One glutamate stands out on this target: the starting antibody meets it with three separate heavy-chain residues. Around it, the site mixes acidic side chains with a few basic ones and a small greasy patch of leucine, valine and alanine. The target is a bacterial thiamine-binding protein domain-containing protein, and the binder is an antibody Fv with a heavy chain (HC) and a light chain (LC). Every structure and every outcome here is computed, inferred from how a structure prediction model judges the interface; none is measured.

Target sequence: MAIVAVSIAPVGEGVSVSPWVARALKVLAAQDRVRYQVGPMFTTLEGDLDEILDLVRAMHEAMFEGGARRVSTVIKIDDRRDRPQTMEEKVAAVERQLQAGDGQGTAASGARPVAQGEQAPEAGQGARDAGARPS

Starting binder, the first parent: VH: EVKLEESGGGLVQPGGSLKLSCAASGFTSSVYLMSWVRQTPDKRLELVAATMNFLRSSYYPDSVKGRFTISRDRAKNTLYLQMSSLKSEDTAMYYCTRESLGGGPDSYYWGQGTLVTVSA VL: DIVMTQSQKFMSTSVGDRVTVTCKASQNIRNFLAWYQQKPGQSPKGLIYSATSRLSGVPDRFIGSGSGTDFTLTISNVQSGDLAEYFCQQLYTRPRTFGAGTKLELK

A model of the two together, with the target as the first chain:
Amino acid sequence: MAIVAVSIAPVGEGVSVSPWVARALKVLAAQDRVRYQVGPMFTTLEGDLDEILDLVRAMHEAMFEGGARRVSTVIKIDDRRDRPQTMEEKVAAVERQLQAGDGQGTAASGARPVAQGEQAPEAGQGARDAGARPS
Amino acid sequence: EVKLEESGGGLVQPGGSLKLSCAASGFTSSVYLMSWVRQTPDKRLELVAATMNFLRSSYYPDSVKGRFTISRDRAKNTLYLQMSSLKSEDTAMYYCTRESLGGGPDSYYWGQGTLVTVSA
Amino acid sequence: DIVMTQSQKFMSTSVGDRVTVTCKASQNIRNFLAWYQQKPGQSPKGLIYSATSRLSGVPDRFIGSGSGTDFTLTISNVQSGDLAEYFCQQLYTRPRTFGAGTKLELK
Repeated sequence: MAIVAVSIAPVGEGVSVSPWVARALKVLAAQDRVRYQVGPMFTTLEGDLDEILDLVRAMHEAMFEGGARRVSTVIKIDDRRDRPQTMEEKVAAVERQLQAGDGQGTAASGARPVAQGEQAPEAGQGARDAGARPS
Repeated sequence: EVKLEESGGGLVQPGGSLKLSCAASGFTSSVYLMSWVRQTPDKRLELVAATMNFLRSSYYPDSVKGRFTISRDRAKNTLYLQMSSLKSEDTAMYYCTRESLGGGPDSYYWGQGTLVTVSA
Repeated sequence: DIVMTQSQKFMSTSVGDRVTVTCKASQNIRNFLAWYQQKPGQSPKGLIYSATSRLSGVPDRFIGSGSGTDFTLTISNVQSGDLAEYFCQQLYTRPRTFGAGTKLELK
């Protein structure tokens, strides 16, 4: 199980990126073995690393088929082999560290992003996300 | 000119086996999904197998899982459906379909179909 | 599984009319919807992809609309060759389910 962040963008195709993001989403929607969550800068993938890399290559190639002449793809792989971790659990672990050490016995609150001087809204418990679908 | 041509249908006894073929020609898409879709006598459509050319795994609904296997011969541009343990409920017209995942106005095609009849 | 509902099994029309075929998804499928036409004795043929975009060779009188859960295929100036069965399919998640079809018949 790996968690992978991917950003795929054509180079030199004008200022609008949304038609290119839509092409990547069409590839993602055509399979159900890799979970995905679309973010503002990156799409996060969770699953078997070999299947994730096949899927990334498919998305990269779909940009060329859509008319791109040059494609830049950035991949960050988090391959944790000491224990499994989901995308949601990764965010929740950060929230627990933010609350550790003040000596108050409390139930874990929802995820709160680290902001300059303040916390952020609940990061959400649960497996649901905008891009994940059951098989 | 693009073309999908199915073959291999016929009459088979329950419990029997059949292998369908779909020859593809003229397609230029590099990221695509190939599927088998059946239309039963009541005109209902059901996808029974799918494979994407970049992925290692294939999809099957529960109604056929373990009985049907999709495969392809990349050199011949041919898609196969191996069917086994056939039941009367598998009687249908079987269509090969191809979807370009890069999108565009030429993004989805159906073959002409091959009839499978399962009867005692 | 996402259920695709075409509530009208049959629709009667006359040449020159305007008809609207409906398709409702049991959950949000964005614009991941296709429309197919099947004439008697033929295989299905693609009409619309991404809910609103015509496939190559499809006349302008076929208009796809909708997003989310509610979709329509409108046929203006119906021709005799448009008398066929029309199916929607969601392409959002597996299994990629179909509607049961709407048969367009001549009055």

Numbers run sequentially along each chain. The glutamate is the target's Glu61, touched at the start by HC Ser30, Val31 and Phe54.

## Trial 1: LC position 30

The substitution is asparagine in place of LC Arg30, in CDR-L1. In the parent, this arginine only grazes the target's Leu25.

The asparagine form of the binder is predicted to grip the target just as tightly, so the parent stays. Asn30 makes no steady contact. Probably little changes because the arginine was contributing little.

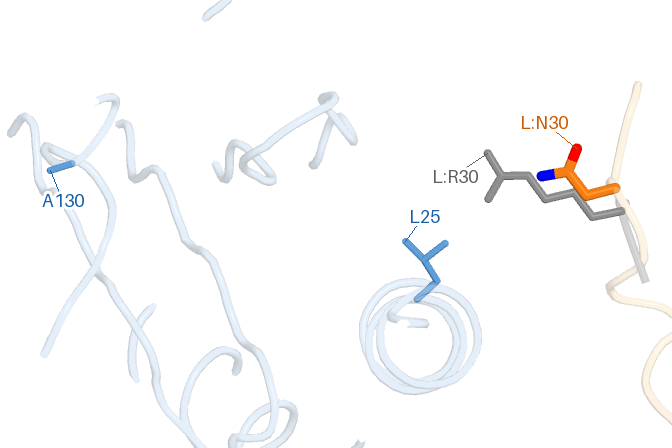
Close-up of asparagine in place of LC Arg30, with the old side chain in gray, the new one in orange and the target's Leu25 and Ala130 in blue. The close-ups each come from a single predicted structure, whose polar contacts are dashed; the text goes by what most predictions agree on, which may be fewer bonds.

## Trial 2: HC position 29

Here histidine goes in place of HC Ser29, in CDR-H1. The serine is small and just brushes the target's Glu65.

The predicted effect on binding is unfavorable, and strongly so; the parent stays. The model can't place this variant reliably, so there are no new contacts to read. One possible reason is size: histidine is much bulkier than serine, and the loop may have no room for it.

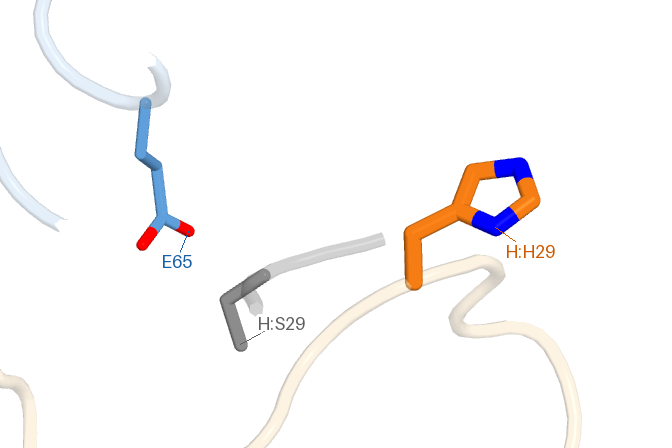
Close-up of histidine in place of HC Ser29, laid onto the earlier design's pose, with the target's Glu65.

## Trial 3: HC position 30 and LC position 91

Two substitutions come together: arginine in place of HC Ser30 (CDR-H1) and valine in place of LC Leu91 (CDR-L3). Ser30 hydrogen-bonds to the target's Glu61 and lies against it, while its backbone bonds to Glu65. Leu91 lightly touches Ala29.

Modeling suggests that, with both changes, the binder retains its affinity for the target. The parent stays. Arg30 forms a salt bridge with Glu61, rests against Glu61 and Glu65, and keeps the backbone bond. Val91 touches Ala29 as lightly as leucine did. The pose shifts, and HC Val31 now also meets Glu65. The contacts don't show why the new charge pair brings no gain.

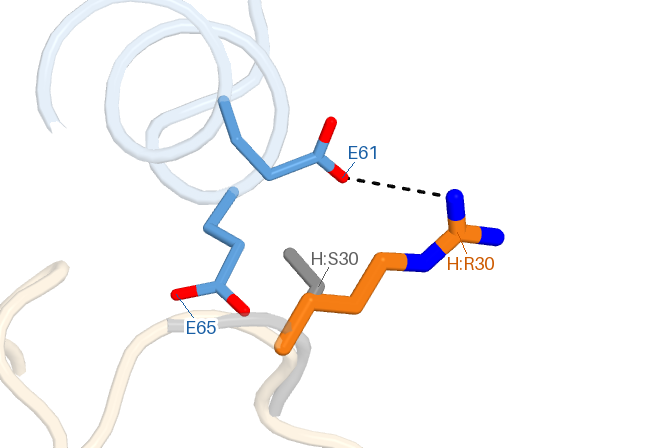
Close-up of arginine in place of HC Ser30, with the target's Glu61 and Glu65.

## Trial 4: HC positions 30 and 102

The same parent now takes methionine in place of HC Ser30 and isoleucine in place of HC Gly102, in CDR-H3. Gly102 makes a backbone hydrogen bond to the target's Arg23.

Predicted binding is flat vs. the parent, which stays. Met30 keeps the backbone bond to Glu65 but loses serine's contacts with Glu61. Ile102 gives up the Arg23 bond and lies against Ala62 and Glu65 instead. In a shifted pose, HC Ser29 hydrogen-bonds to Glu65, Val31 also meets Glu65, and the backbone of Arg56 bonds to Asp54. Gains and losses may simply offset each other.

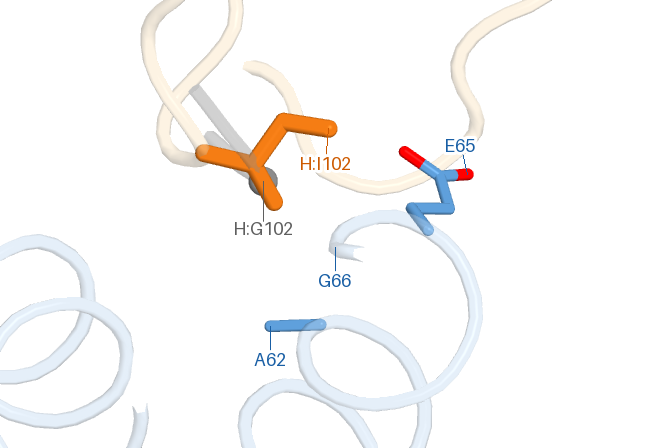
Close-up of isoleucine in place of HC Gly102, with the target's Ala62, Glu65 and Gly66.

## Trial 5: HC position 29 and LC position 93

Tyrosine goes in place of HC Ser29, alongside glutamine in place of LC Thr93 in CDR-L3. Ser29 brushes Glu65; Thr93 has no steady contact with the target.

My guess, from the predictions, is that this pair weakens binding severely. The parent stays. Again the model settles on no dependable pose, so contacts can't explain the drop. Tyrosine, like histidine, is far larger than serine, which makes crowding at position 29 a reasonable suspicion, though glutamine's share is unknown.

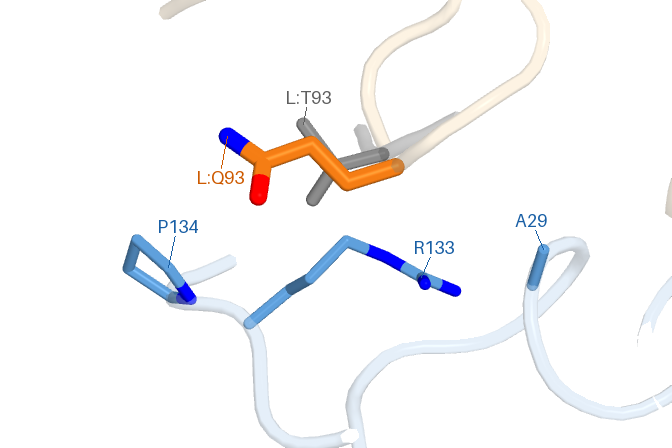
Close-up of glutamine in place of LC Thr93, laid onto the earlier design's pose, with the target's Ala29, Arg133 and Pro134.

## Trial 6: HC position 29 and LC position 32

This trial puts threonine in place of HC Ser29 and histidine in place of LC Phe32, in CDR-L1. Phe32 rests against the target's Leu25 and Ala29, a greasy spot that suits an aromatic ring.

In simulations of the complex, the double variant is predicted to bind far less favorably than the parent, which stays. The pose is unreliable once more. Histidine is more polar than phenylalanine and so a poorer match for Leu25 and Ala29, but threonine is also bulkier than serine, and the trial can't separate the two.

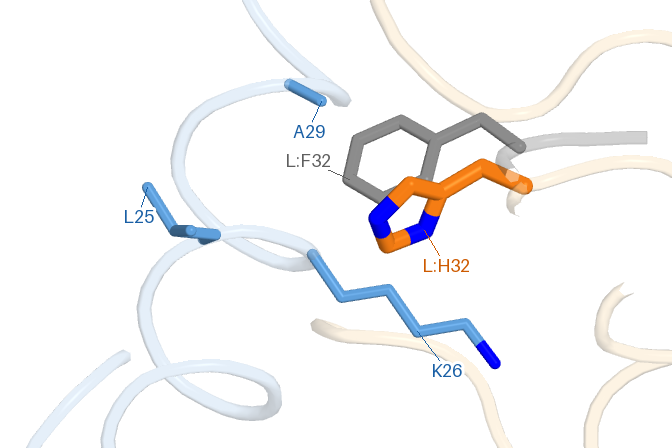
Close-up of histidine in place of LC Phe32, laid onto the earlier design's pose, with the target's Leu25, Lys26 and Ala29.

## Trial 7: HC position 30 and LC position 30

Arginine again replaces HC Ser30, this time with leucine in place of LC Arg30. The parent is still the starting binder, with Ser30 bonded to Glu61 and LC Arg30 grazing Leu25.

This form of the binder is predicted to grip the target more tightly, and it becomes the new parent. HC Arg30 pairs its positive charge with Glu61, lies against Glu61 and Glu65, and keeps the backbone bond to Glu65. LC Leu30 makes no steady contact. A positive side chain plausibly suits two nearby glutamates, but the same arginine brought no gain beside LC Val91, so the credit stays shared.

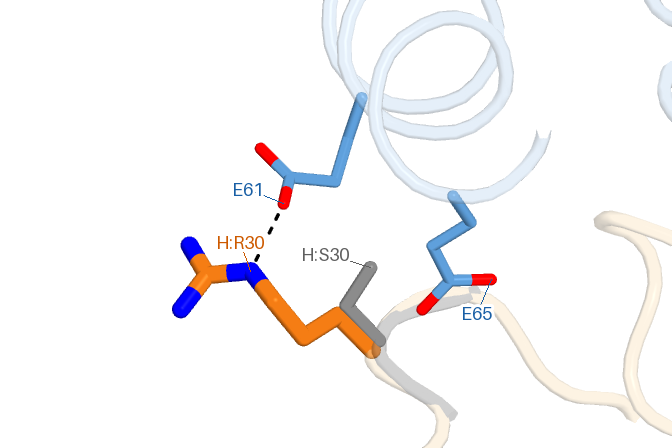
Close-up of arginine in place of HC Ser30, with the old binder laid onto the new pose and the target's Glu61 and Glu65.

## Trial 8: HC position 104

A single substitution: aspartate in place of HC Gly104, in CDR-H3. The glycine has no side chain to offer and no steady contact with the target.

The predicted effect on binding is favorable, and the aspartate is carried forward in a new parent. Asp104 comes just close enough to graze the target's Arg23. Attraction between opposite charges is the likely reason, although so light a contact is thin evidence.

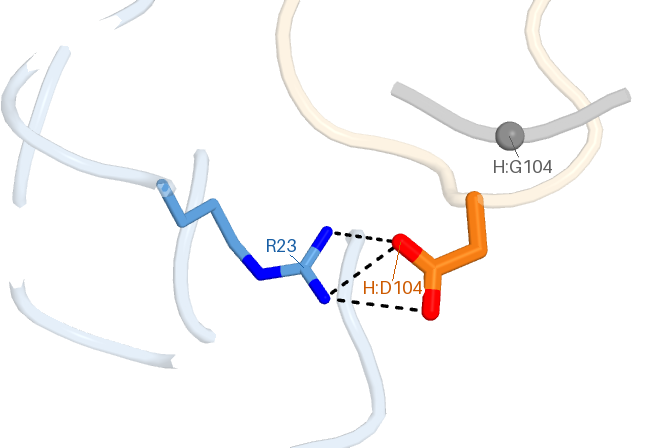
Close-up of aspartate in place of HC Gly104, with the target's Arg23.

## Trial 9: HC position 105 and LC position 94

Glutamate goes in place of HC Pro105 (CDR-H3), and isoleucine in place of LC Arg94 (CDR-L3). Pro105 has no steady contact. Arg94 is busy: its side chain hydrogen-bonds to the backbone of the target's Ala30, forms a salt bridge with Asp32 and lies against Gln31 and Asp32.

Modeling suggests that, with both changes, the binder gains affinity for the target. Both are kept, giving a new parent. Ile94 rests against Ala30, Gln31 and Asp32 without any charge pair, and Glu105 touches nothing steadily. Elsewhere in CDR-H3, the backbones of Gly102 and Gly103 bond to Gly66 and Arg23 respectively, and Asp106 lies against Lys26. These new contacts may outweigh the lost salt bridge, but neither substitution can be credited alone.

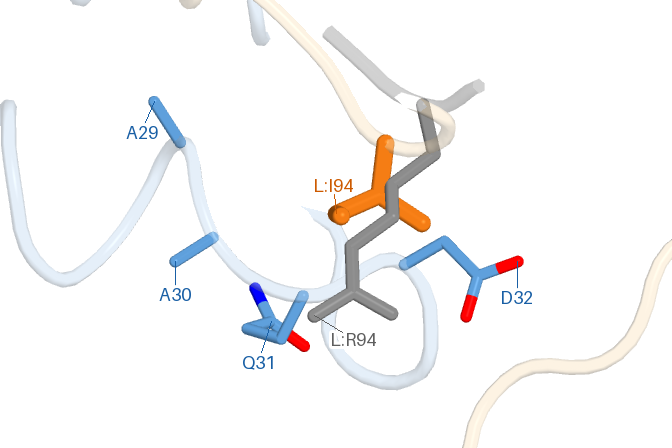
Close-up of isoleucine in place of LC Arg94, with the target's Ala29, Ala30, Gln31 and Asp32.

## Trial 10: HC positions 101 and 106

Tyrosine replaces HC Leu101 and glutamate replaces HC Asp106, both in CDR-H3. Leu101 nestles against the target's Val27 and Ala30; Asp106 forms a salt bridge with Lys26.

Predicted binding is down vs. the parent, which stays. Tyr101 touches Lys26, Val27 and Ala30, and its backbone bonds to Arg23. Ser29 also gains a hydrogen bond to Glu65. But Glu106 loses Lys26, Asp104 loses its salt bridge with Arg23, Gly103 loses its bond to Arg23, and Met52 draws away from Gln31. The loss of two charge pairs is a likely cause.

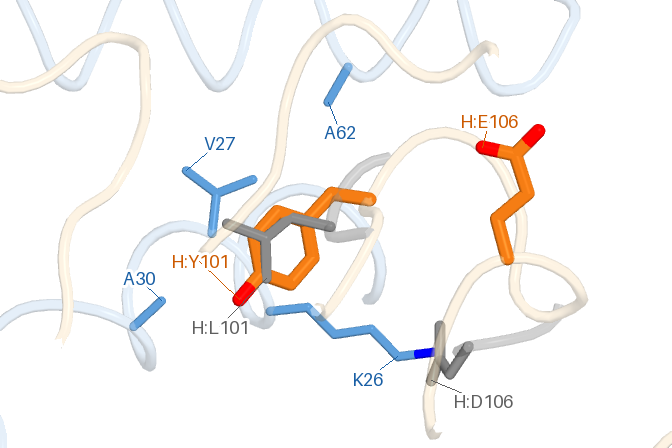
Close-up of tyrosine in place of HC Leu101 and glutamate in place of HC Asp106, with the target's Lys26, Val27, Ala30 and Ala62.

## Trial 11: HC position 56

Serine goes in place of HC Arg56, in CDR-H2. The arginine forms salt bridges with the target's Asp50 and Asp54, and rests against Asp50.

My guess, following the model, is that this leaves binding about unchanged; the parent stays. Ser56 reaches nothing steadily, and Asp106 no longer lies against Lys26. On paper that is a real loss, and the contacts don't explain why the prediction holds level.

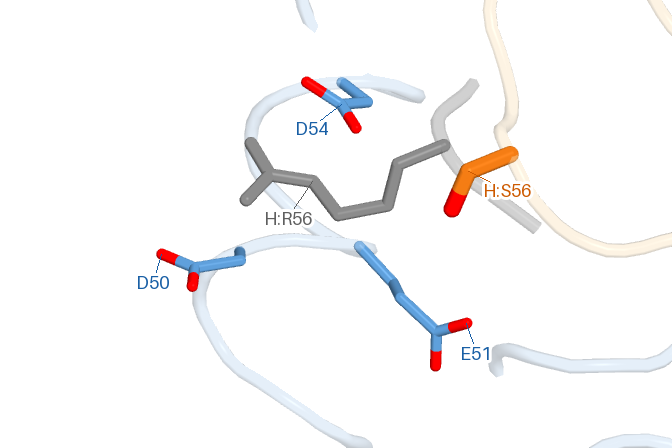
Close-up of serine in place of HC Arg56, with the target's Asp50, Glu51 and Asp54.

## Trial 12: HC position 54 and LC position 30

Tryptophan replaces HC Phe54 (CDR-H2), and histidine replaces LC Leu30. Phe54 lies against the target's Arg57, Ala58 and Glu61; Leu30 has no steady contact.

In simulations of the complex, this variant is predicted to bind less favorably than the parent, which stays. Trp54 covers the same three residues, His30 grazes Pro134, and the backbone of LC Ile94 gains a bond to that of Ala29. Meanwhile CDR-H3 loses its backbone bonds to Gly66 and Arg23, and Asp106 leaves Lys26. Those losses fit the drop, though which substitution causes them is unclear.

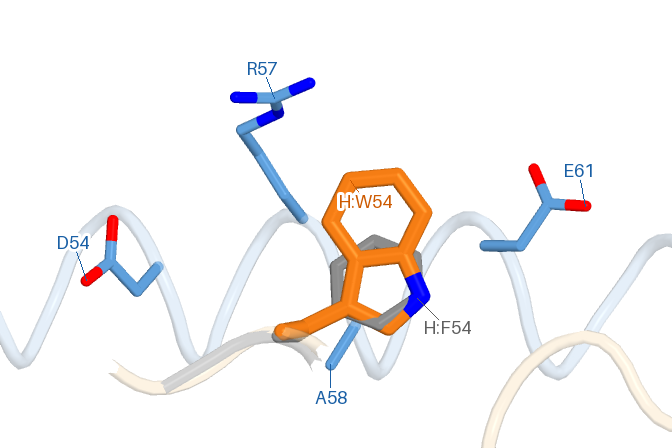
Close-up of tryptophan in place of HC Phe54, with the target's Asp54, Arg57, Ala58 and Glu61.

## Trial 13: HC positions 30 and 54

Serine returns in place of HC Arg30, and alanine goes in place of HC Phe54. The arginine holds Glu61 by charge, and the phenylalanine covers Arg57, Ala58 and Glu61.

This form is predicted to grip the target less tightly, so the parent stays. Ser30 hydrogen-bonds to Glu65 through both side chain and backbone but no longer holds Glu61. Ala54 just skims Asp54 and Ala58. Gly103's bond to Arg23 and Asp106's contact with Lys26 also go. Less charge pairing and less buried surface probably both matter, in unknown proportion.

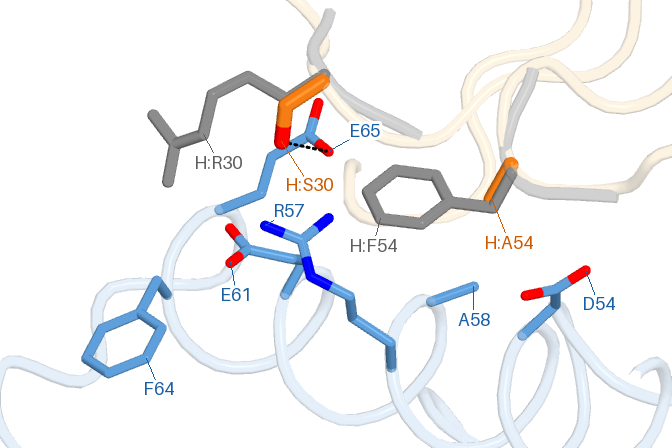
Close-up of serine in place of HC Arg30 and alanine in place of HC Phe54, with the target's Asp54, Arg57, Ala58, Glu61, Phe64 and Glu65.

## Trial 14: HC position 104 and LC position 30

Glycine returns in place of HC Asp104, with asparagine in place of LC Leu30. In this parent, Asp104 forms a full salt bridge with Arg23, while Leu30 touches nothing steadily.

The predicted effect on binding is close to null, and the parent stays. Gly104 only skims Arg23, and Asn30 finds no steady partner. The aspartate that helped in its own trial seems to matter less here, or asparagine masks its loss; the contacts can't say which.

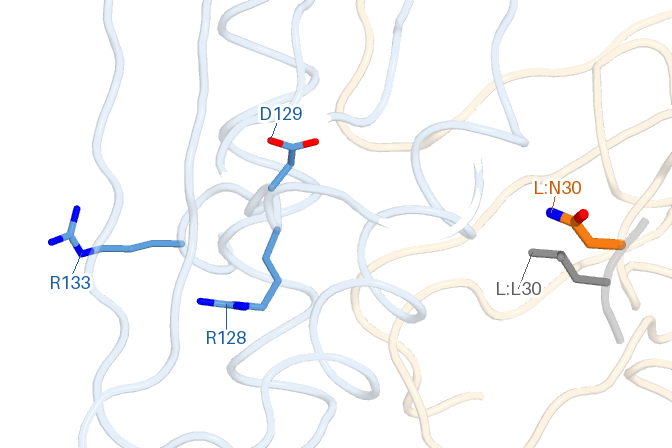
Close-up of asparagine in place of LC Leu30, with the target's Arg128, Asp129 and Arg133.

## Trial 15: LC positions 92 and 94

Phenylalanine replaces LC Tyr92 and alanine replaces LC Ile94, both in CDR-L3. Tyr92's side chain hydrogen-bonds to the backbone of the target's Gly124, and its own backbone bonds to Arg128. Ile94 covers Ala30, Gln31 and Asp32.

Modeling suggests that the binder roughly retains its affinity for the target, and the parent stays. Phe92 loses both hydrogen bonds and only skims its neighbors; Ala94 keeps just Asp32. CDR-H3 drops its contacts with Arg23 through Gly103 and Asp104, and Asp106 leaves Lys26. In return, HC Leu33 reaches Ala30, while Ser100 and Leu101 reach Lys26. These new contacts may make up the difference.

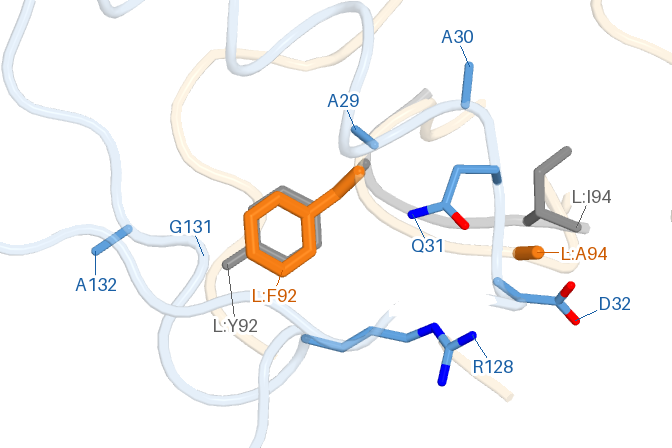
Close-up of phenylalanine in place of LC Tyr92 and alanine in place of LC Ile94, with the target's Ala29, Ala30, Gln31, Asp32, Arg128, Gly131 and Ala132.

## The best design

The overall best is the parent set in trial 9. It carries arginine at HC 30, aspartate at HC 104, glutamate at HC 105, leucine at LC 30 and isoleucine at LC 94, and is predicted to bind far better than the starting binder.

Best binder: VH: EVKLEESGGGLVQPGGSLKLSCAASGFTSRVYLMSWVRQTPDKRLELVAATMNFLRSSYYPDSVKGRFTISRDRAKNTLYLQMSSLKSEDTAMYYCTRESLGGDEDSYYWGQGTLVTVSA VL: DIVMTQSQKFMSTSVGDRVTVTCKASQNILNFLAWYQQKPGQSPKGLIYSATSRLSGVPDRFIGSGSGTDFTLTISNVQSGDLAEYFCQQLYTIPRTFGAGTKLELK

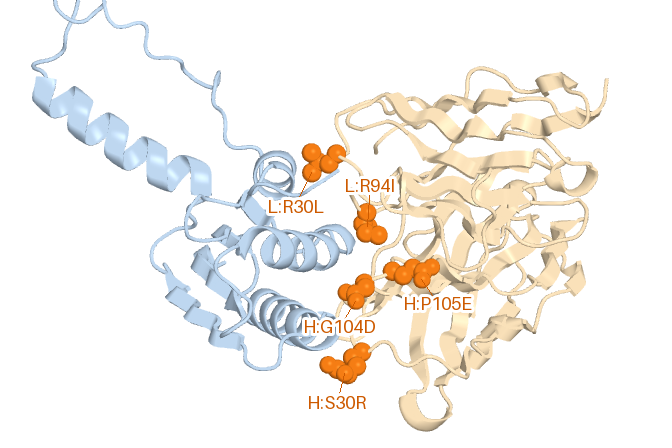
The whole final complex, with the target in pale blue, the binder in pale orange and the side chains that differ from the start as orange spheres.

## What this target wants from a binder

The predictions favor matching charge to charge. HC 30 faces Glu61 and Glu65, and arginine is the best choice seen there, though its benefit depends on its company. In CDR-H3, acids at 104 and 106 can pair with Arg23 and Lys26. Aspartate at 104 helps when added alone, yet a later return to glycine costs little. Aspartate at 106 looks preferable to glutamate, but only from a paired trial.

The greasy patch seems to call for greasy side chains: leucine at HC 101 against Val27 and Ala30, and phenylalanine at LC 32 beside Leu25, though each was tested only in a pair. Phenylalanine also looks best at HC 54, since variants with tryptophan or alanine are predicted to do worse, each alongside another change. At LC 94, isoleucine serves without a charge, and even alanine is tolerated in the pair tried.

The clearest thing to avoid is replacing HC Ser29: all three variants that do so fall far behind in the predictions, one of them with no other change. LC 30 and HC 56 look forgiving, so effort is better spent elsewhere.